# Antibody Fv design against Trypanosoma As/Sb reductase

The target was the As/Sb reductase from Trypanosoma.

Target sequence: MPANYTYMDPSELVALLDDGERCASVAVIDCRDDDRAEGFIVGSVHFPSSSQLERRIHELAASLEEEGRTVIVFHCSFSQVRGPRAANRFAAALREKAICTLSVYVLRGGWNYFYAVYGVSRPELIVQ

Starting Fv, numbered sequentially along each chain: VH: EVQLQQSGPELVKPGASVKISCKASGYTFTDSYMNWMKQSPEKSLEWIGEIDPDDGETTDNQKFKAKATLTVDKSSSTAYMQLKSLTSEDSAVYYCAREDLAYWGQGTSVTVSS VL: DIVLTQSPASLAVSLGQRATISCRASESVEHDGDTFLQWYQQKPGQPPKVLIYAASLLISGVPARFSGSGSGTDFSLNIHPVEEDDIAMYFCQQLKKLPYTFGGGTKLEIK

Computed backbone of the complex, before any changes:
């Protein structure tokens, strides 16, 4: 299946989170499991990848629409497996339901890279 | 701490089967797929397949589909790989690794001897 | 399947010098400017350990003397300066397309 998401650099995400008006429309979906306990992006939704993803993904999409979220950013530790898998399944679920209001992204470099760039310089963006 | 503890070395005869275990701890077993890899002395690492521990669904490398069967036991947080109809070409070290490939088991040596 | 070809198969480098290991893919391992290419270190009797992901991003705790570069189909792992602890096998791996595939490995030795 062709990829159904676009990569977003950490700097692009931070610019959205810093924007007083646009931040309300951004949702960060953290696909890690136990490794989220090491630290996470403030306000992110914990959504571990698993076989229940397809069922839970429709509930997630409905919740995000209700909250007015339009920019949905998936990630995991590295954004190489768990994040892209979840993003692809989410985008497929949106297509199946003809939902066109949500834009799907994957955070380039995942938590590992985000923390390397911003963990010290922007501590207010993370919870440890 | 995430740990993947594999069963010990196996010395087996040609034609036999072996079942390798991989016990997971330090994370929620059903939240991540489990991968299996083969590393033989004469070949690089080869990906055998992955299993979703929540429903037991697998994605297999076609090369290994007739050789390897992947299963899980949710109650013990343990993944299994059964290798059947063993030949000398199956002598290798076998690894389990979590979906993100950052956590690997210590490896299980399988030696097939006549 | 995506075939990954590593060179050299064996490399001997003096302490403090640079080691360069090449990995070439039979087709692109990129999507939308991101790269699905990892580098592993494996010491005898141990499982592989991820050093670099996305071709160039270091795993937390990996020394800065390791670096990765490249794009499309051509990638390199650089170790500079080489230290005694770096004696190991090194593998590239692609995560773009199933089945996941690995390079043939490069043995690094100190001469």
């Amino acid at each position: 299946m062709p990829a159904n998401y676009t990569y977003m650099d950490p700097s692009e995400l931070v610019a959205l989170l810093d924007d007083g008006e646009r931040c309300a429309s951004v949702a960060v979906i953290d696909c890690r499991d136990d490794d989220r306990a090491e630290g996470f992006i403030v306000g992110s939704v914990h959504f571990p990848s698993s076989s229940q993803l397809e069922r839970r993904i429709h509930e997630l999409a409905a919740s995000l629409e209700e909250e007015g979220r339009t920019v949905i950013v998936f990630h995991c530790s590295f954004s190489q497996v768990r994040g892209p898998r979840a993003a692809n399944r989410f985008a497929a679920a949106l297509r199946e339901k003809a939902i066109c209001t949500l834009s799907v992204y994957v955070l380039r470099g995942g938590w590992n890279y985000f923390y390397a760039v911003y963990g010290v310089s922007r501590p207010e963006l993370i919870v440890q | 701490e995430v740990q993947l503890q594999q069963s010990g070395p196996e010395l087996v005869k040609p034609g036999a089967s072996v079942k390798i275990s991989c016990k997971a701890s330090g994370y929620t077993f059903t939240d991540s797929y489990m991968n299996w890899m083969k590393q033989s002395p004469e070949k690089s690492l080869e990906w055998i397949g992955e299993i979703d521990p929540d429903d037991g669904e697998t994605t297999d490398n076609q090369k290994f589909k007739a050789k390897a069967t992947l299963t899980v036991d949710k109650s013990s947080s343990t993944a299994y790989m059964q290798l059947k109809s063993l030949t000398s070409e199956d002598s290798a070290v076998y690894y389990c690794a979590r979906e993100d490939l950052a956590y690997w088991g210590q490896g299980t040596s399988v030696t097939v001897s006549s | 399947d995506i075939v990954l070809t590593q060179s050299p198969a064996s490399l001997a480098v003096s302490l403090g010098q640079r080691a360069t290991i090449s990995c070439r893919a039979s087709e692109s391992v990129e999507h939308d400017g991101d790269t699905f290419l990892q580098w592993y270190q494996q010491k005898p009797g141990q499982p592989p350990k991820v050093l670099i992901y996305a071709a160039s991003l270091l795993i937390s705790g990996v020394p800065a003397r390791f670096s990765g570069s490249g794009s499309g189909t051509d990638f390199s792992l650089n170790i500079h300066p080489v230290e005694e602890d770096d004696i190991a096998m090194y593998f590239c791996q692609q995560l773009k397309k199933l089945p996941y595939t690995f390079g043939g490995g490069t043995k690094l030795e100190i001469k």

All structures and outcomes here came from computational prediction, and none was measured.

## 1. VL position 53

Asparagine in place of VL Tyr53 made predicted binding far weaker. This framework tyrosine had packed against target Phe78, Gln80, Gly109 and Asn112, and had hydrogen-bonded to Asn112 and the backbone of Gly109 and Tyr113. The variant could not be placed on the target with confidence, so its contacts were unknown. Asparagine probably lacked the reach and flat surface to do the same work. The starting Fv remained the template, meaning the best design so far, on which the next variant was built.

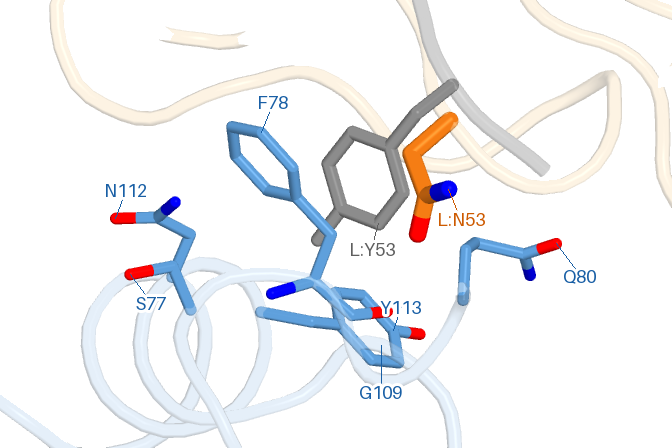
Asparagine in place of VL Tyr53 near target Phe78, Gly109 and Asn112, with the old side chain in gray, the new one in orange and target residues in blue. Throughout, dashed lines are the polar contacts of just the one model drawn; the text counts only contacts that most of the models share.

## 2. VH positions 30 and 102

The variant with isoleucine in place of VH Thr30 and proline in place of VH Ala102 was predicted to bind about as tightly as the template. Thr30, in CDR-H1, had only grazed target Ser50, while Ala102, in CDR-H3, had rested against target Phe78. Neither replacement kept a stable contact.

VH Glu50 lost its salt bridge to target Arg85, but VH Asp100 gained packing on target Val81 and no longer sat near the like charge of target Asp35. These shifts may have offset each other. Neither mutation was kept.

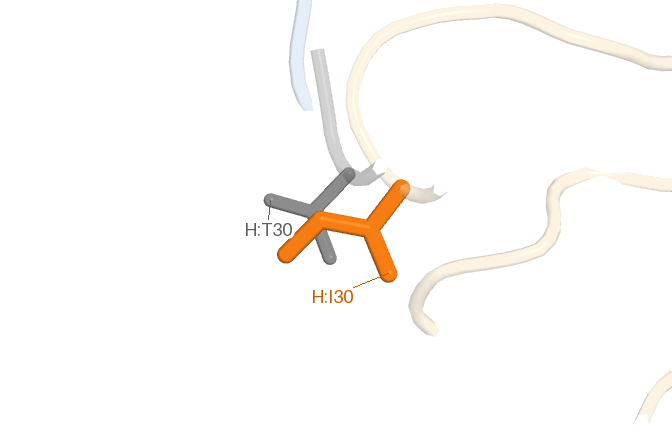
Isoleucine in place of VH Thr30, with no target residue near enough to draw.

## 3. VH positions 52 and 55, VL position 59

With tyrosine in place of VH Asp52, histidine in place of VH Asp55 and tyrosine in place of VL Ile59, predicted binding weakened. In CDR-H2, Asp52 had hydrogen-bonded to the side chain and backbone of target Ser51. The bulkier tyrosine instead packed on target Ser50 and bonded to its backbone, and His55 lost the faint touch that Asp55 had made with Ser51. VL Tyr59 lay against target Phe78, as isoleucine had.

VL Tyr100 gained a hydrogen bond to target Arg85, but VH Glu99 lost its salt bridge to that arginine. Poorer polar pairing may explain the decline, though no single mutation could be blamed. All three were dropped.

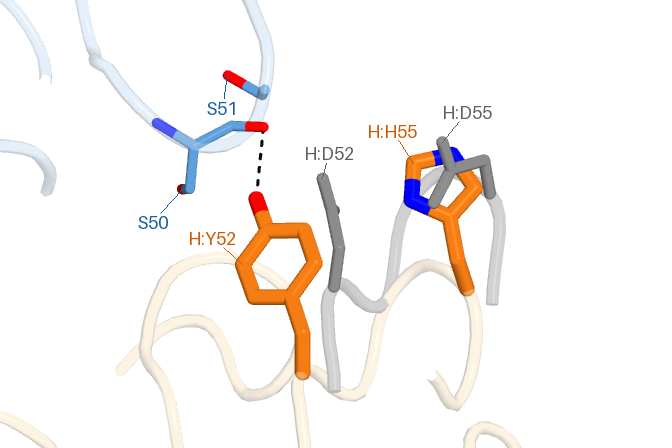
Tyrosine in place of VH Asp52 and histidine in place of VH Asp55, beside target Ser50 and Ser51.

## 4. VL positions 34 and 59

Threonine in place of VL Asp34, together with valine in place of VL Ile59, made predicted binding stronger. Asp34, in CDR-L1, had formed a salt bridge with target Arg108 and hydrogen bonds with target Tyr7 and Gln80. Threonine gave these up, but still packed on Tyr7 and hydrogen-bonded to Arg108.

Val59, in CDR-L2, kept the contact with target Phe78, and VL Val50 now joined it there. The smaller side chain may have let that ring settle more snugly, although the contacts did not clearly explain the gain or show which mutation produced it. This variant became the template.

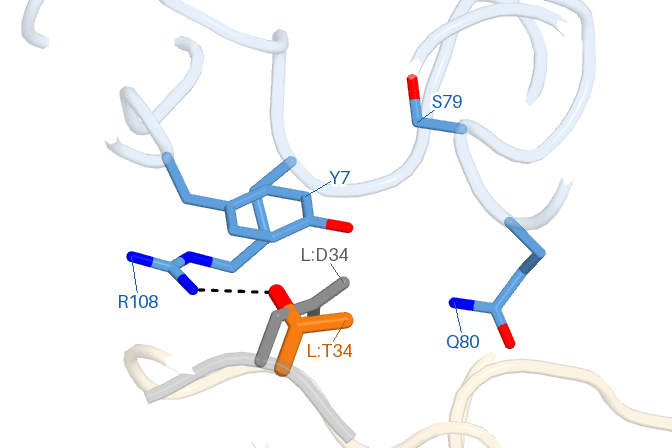
Threonine in place of VL Asp34, with target Tyr7, Gln80 and Arg108.

## 5. VL position 34

The variant with tryptophan in place of VL Thr34 was predicted to bind far less tightly than the template. The indole packed on target Tyr7, Arg108 and Gly109 and hydrogen-bonded to the backbone of target Ser79, but threonine's hydrogen bond to Arg108 was gone. Broader contact therefore did not help. Since aspartate and threonine had both made a polar link to Arg108, the site seemed to suit a small side chain with an oxygen to offer the arginine. Thr34 stayed.

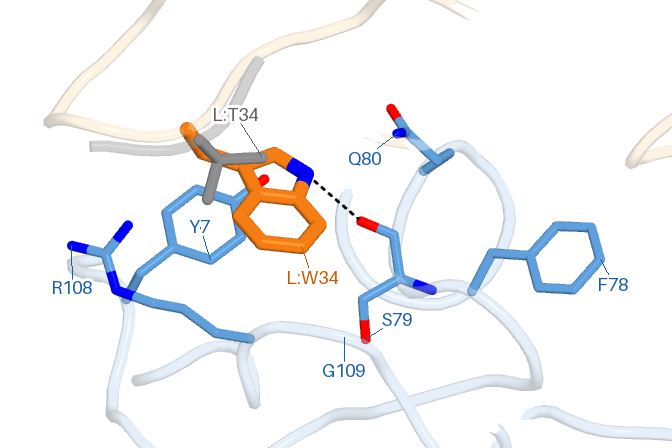
Tryptophan in place of VL Thr34, among target Tyr7, Ser79, Arg108 and Gly109.

## 6. VH position 54, VL positions 57 and 100

With isoleucine in place of VH Asp54, threonine in place of VL Leu57 and histidine in place of VL Tyr100, modelled binding weakened. In the template, Asp54 had packed on target Ser51 and formed a salt bridge with target Arg55, whereas isoleucine only packed on target Ser50. Thr57 still met target Tyr113, and His100, in CDR-L3, lost tyrosine's marginal contact with target Val81 and Arg85. VL Val50 also left target Phe78.

Trading a charge pair for a hydrocarbon on a polar loop was a plausible cost, but it was not tested alone. The template was unchanged.

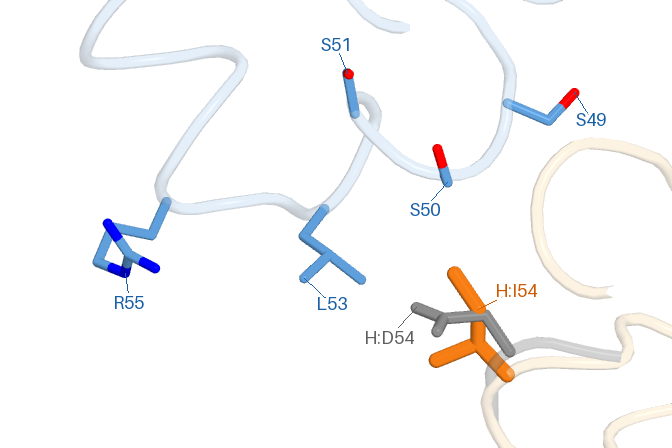
Isoleucine in place of VH Asp54, near target Ser50, Ser51 and Arg55.

## 7. VH position 27, VL position 53

Glycine in place of VH Tyr27, combined with threonine in place of VL Tyr53, made predicted binding weaker. Tyr27, in CDR-H1, had packed against target Asp34, which glycine hardly reached. Thr53 held on to target Phe78 but lost the packing and hydrogen bonds around target Gly109, Asn112 and Tyr113, apparently being too short to span the patch. VH Glu99 also lost its salt bridge to target Arg85 and came near the like charge of target Asp33. Either ring's removal could have contributed, and both tyrosines were retained.

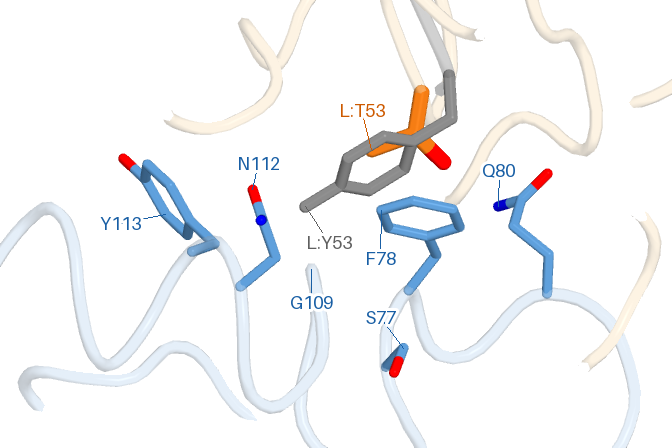
Threonine in place of VL Tyr53, with target Phe78, Gly109, Asn112 and Tyr113.

## 8. VH positions 32 and 52, VL position 53

The variant with alanine in place of VH Ser32, glutamate in place of VH Asp52 and phenylalanine in place of VL Tyr53 was expected to bind far less tightly than the template. Both VH positions made only glancing contacts before and after. Phe53 preserved the packing on target Phe78, Gly109 and Asn112 but, having no hydroxyl, made none of tyrosine's hydrogen bonds. The backbone of VL Leu58 also lost its bond to target Asn112.

This suggested that a ring alone was insufficient at VL position 53, though the VH mutations may have shared the cost. None was carried forward.

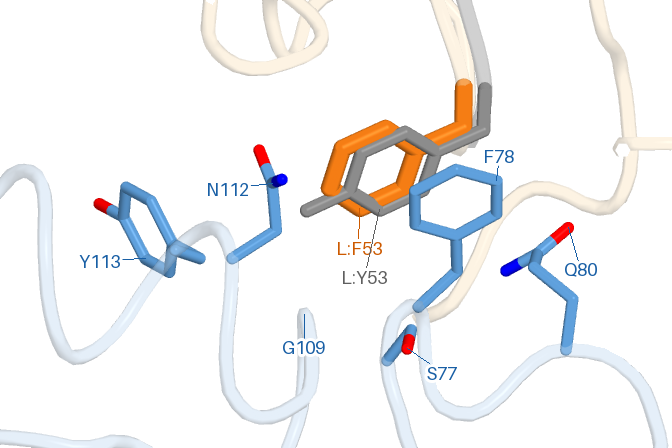
Phenylalanine in place of VL Tyr53, facing target Phe78, Gly109 and Asn112.

## 9. VH position 33

With alanine in place of VH Tyr33, predicted binding weakened. This CDR-H1 tyrosine had packed on target Ser50 and Arg85 and hydrogen-bonded to target Arg89, while alanine merely brushed Arg85. Aromatic rings sit well against arginine, and a methyl group probably left that surface uncovered. Tyr33 was kept.

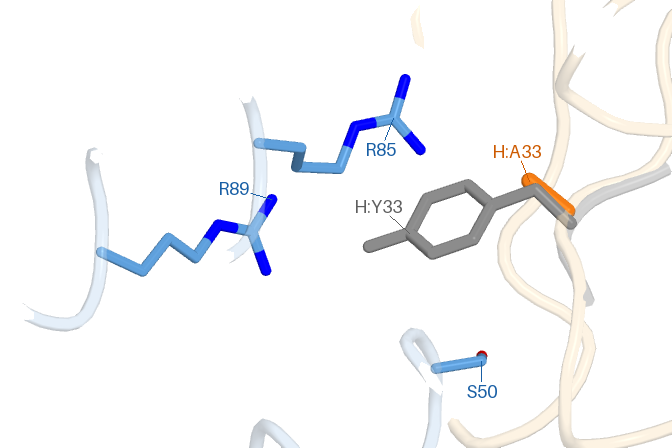
Alanine in place of VH Tyr33, with target Ser50, Arg85 and Arg89.

## 10. VL positions 53 and 59

Histidine in place of VL Tyr53, along with phenylalanine in place of VL Val59, made computed binding far weaker. Both original residues had packed on target Phe78, and the tyrosine had also supplied hydrogen bonds around target Asn112. The model found no reliable arrangement for the complex, so there were no new contacts to interpret. A shorter ring at 53 and a bulkier one at 59 may together have spoiled the fit around Phe78. The template stood.

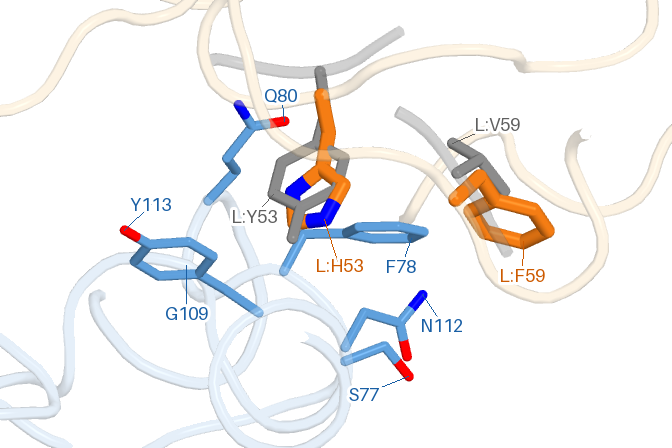
Histidine in place of VL Tyr53 and phenylalanine in place of VL Val59, with target Phe78, Gly109 and Asn112.

## 11. VH position 31

The variant with asparagine in place of VH Asp31 was predicted to bind more tightly than the template. The aspartate, in CDR-H1, had packed only on target Pro48. Asparagine kept that contact, added packing on target Asp33 and Ser49, and hydrogen-bonded to Asp33. The two side chains are similar in size, but the amide is neutral and can donate a hydrogen bond, which likely turned a repelling neighbor into a partner. Asn31 entered the template.

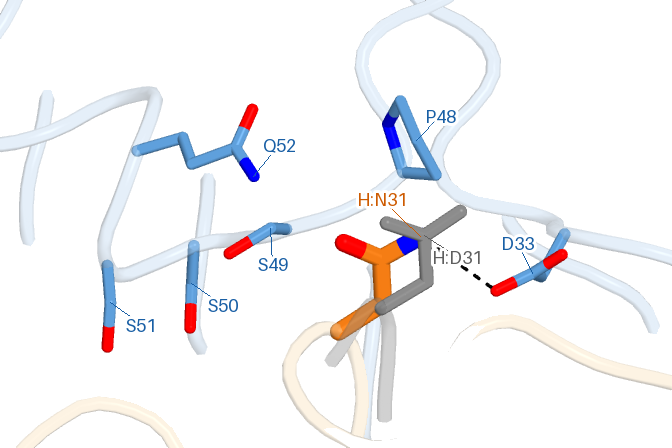
Asparagine in place of VH Asp31, beside target Asp33, Pro48 and Ser49.

## 12. VL positions 32, 35 and 58

With serine in place of VL Asp32, asparagine in place of VL Thr35 and arginine in place of VL Leu58, predicted binding improved. In CDR-L1, Ser32 kept aspartate's contacts with target Tyr7 and Arg108 and added packing on target Thr6. Asn35 lost the backbone hydrogen bond that threonine had made to target Gln80. Arg58, in CDR-L2, bonded to target Asn112 through its backbone, just as leucine had.

CDR-H1 contacts also shifted. VH Thr30 gained backbone hydrogen bonds to target Ser50 and Ser51, while VH Thr28 lost one to target Asp33. A closer fit along the target's N-terminal strand may have helped, but the credit could not be divided. All three mutations joined the template.

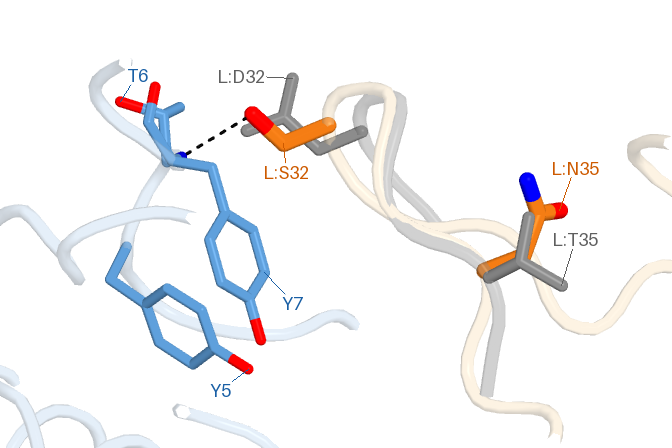
Serine in place of VL Asp32 and asparagine in place of VL Thr35, with target Tyr5, Thr6 and Tyr7.

## 13. VH positions 31 and 33, VL position 59

Aspartate in place of VH Asn31, phenylalanine in place of VH Tyr33 and isoleucine in place of VL Val59 together made predicted binding far weaker. Asp31 still packed on target Asp33 and Pro48 but lost the hydrogen bond to Asp33, leaving like charges side by side. Phe33 kept the packing on target Ser50 and Arg85, and Ile59 kept that on target Phe78.

New links to target Asp33 from VH Ser32 and Arg98 did not compensate. Variant 11 made the return of aspartate a likely contributor, though the other mutations may have added to the loss. All were discarded.

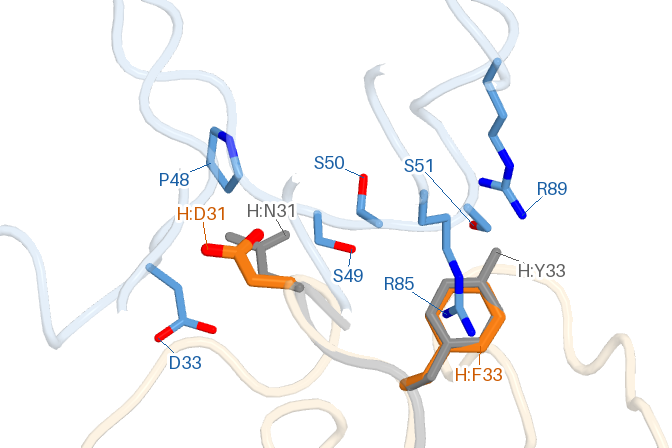
Aspartate in place of VH Asn31 and phenylalanine in place of VH Tyr33, with target Asp33, Pro48, Ser50 and Arg85.

## 14. VH position 52

The variant with tyrosine in place of VH Asp52, this time alone, was predicted to bind less tightly than the template. Aspartate had hydrogen-bonded to target Ser50, whereas tyrosine only skimmed target Ser49 and Ser50. VH Thr30 lost its backbone bonds to target Ser50 and Ser51, and VH Tyr33 lost its packing on Ser50. As in variant 3, the large ring seemed to disturb the fit against this serine-rich loop. Asp52 stayed.

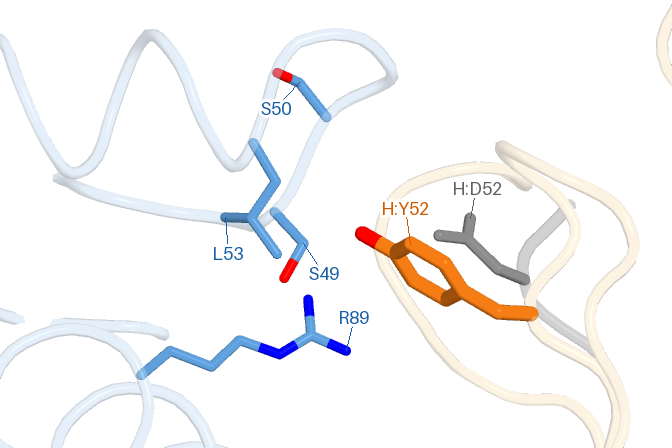
Tyrosine in place of VH Asp52, near target Ser49 and Ser50.

## 15. VL positions 53 and 58

With histidine in place of VL Tyr53 and serine in place of VL Arg58, modelled binding weakened. His53 packed only on target Phe78, giving up tyrosine's packing and hydrogen bonds at target Gly109 and Asn112. The backbone bonds from VL positions 58 and 60 to Asn112 disappeared too. Histidine probably fell short of this site, consistent with the other replacements of Tyr53, although Ser58 may have contributed. Neither mutation was adopted.

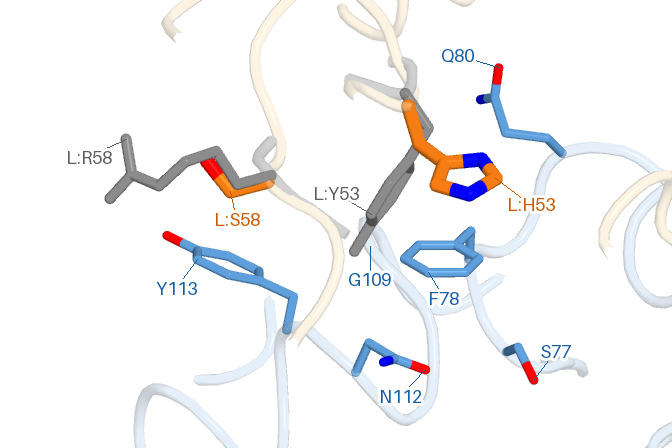
Histidine in place of VL Tyr53 and serine in place of VL Arg58, with target Phe78, Gly109 and Asn112.

## Final design

Variant 12 was the best overall, with a confidently modelled interface and far stronger predicted binding than the starting Fv. It carried VH Asn31 and VL Ser32, Thr34, Asn35, Arg58 and Val59.

Final sequence: VH: EVQLQQSGPELVKPGASVKISCKASGYTFTNSYMNWMKQSPEKSLEWIGEIDPDDGETTDNQKFKAKATLTVDKSSSTAYMQLKSLTSEDSAVYYCAREDLAYWGQGTSVTVSS VL: DIVLTQSPASLAVSLGQRATISCRASESVEHSGTNFLQWYQQKPGQPPKVLIYAASLRVSGVPARFSGSGSGTDFSLNIHPVEEDDIAMYFCQQLKKLPYTFGGGTKLEIK

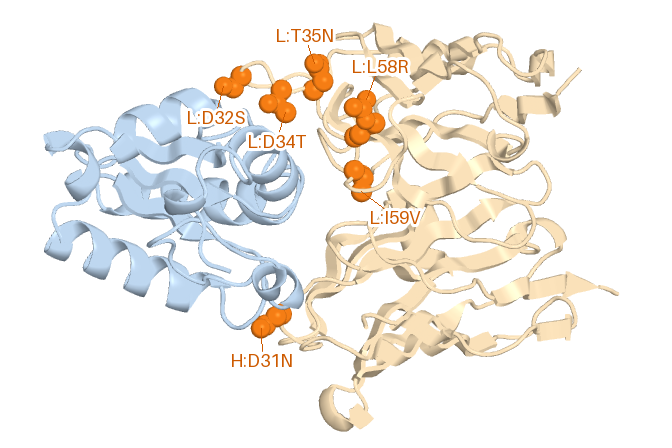
The final complex, with the target in pale blue, the Fv in pale orange and side chains that differ from the start as orange spheres.

## What the predictions favored

The most consistent preference was for tyrosine at VL 53, with its ring against target Phe78 and its hydroxyl available to target Gly109 and Asn112. Every variant that replaced it fared worse, although only asparagine was tested alone. Nearby, the best design had valine at VL 59 on Phe78, and backbone bonds from VL 58 and 60 to Asn112. At target Tyr7 and Arg108, the predictions favored small polar residues, with serine at VL 32 and threonine at VL 34, each introduced alongside other mutations.

On VH, they favored a neutral hydrogen-bond donor at 31 facing target Asp33, tyrosine at 33 against target Arg85, and aspartate at 52 beside target Ser50. Salt bridges completed the interface, joining VH Glu50 and Glu99 to target Arg85, VH Asp100 to target Arg82, and VH Arg98 to target Asp34, though none of these binder residues was mutated.

The predictions argued against a negative charge at VH 31, bulky rings at VL 34 or VH 52, trimming VH Tyr33 to alanine, and giving up the hydrogen bonds of VL Tyr53.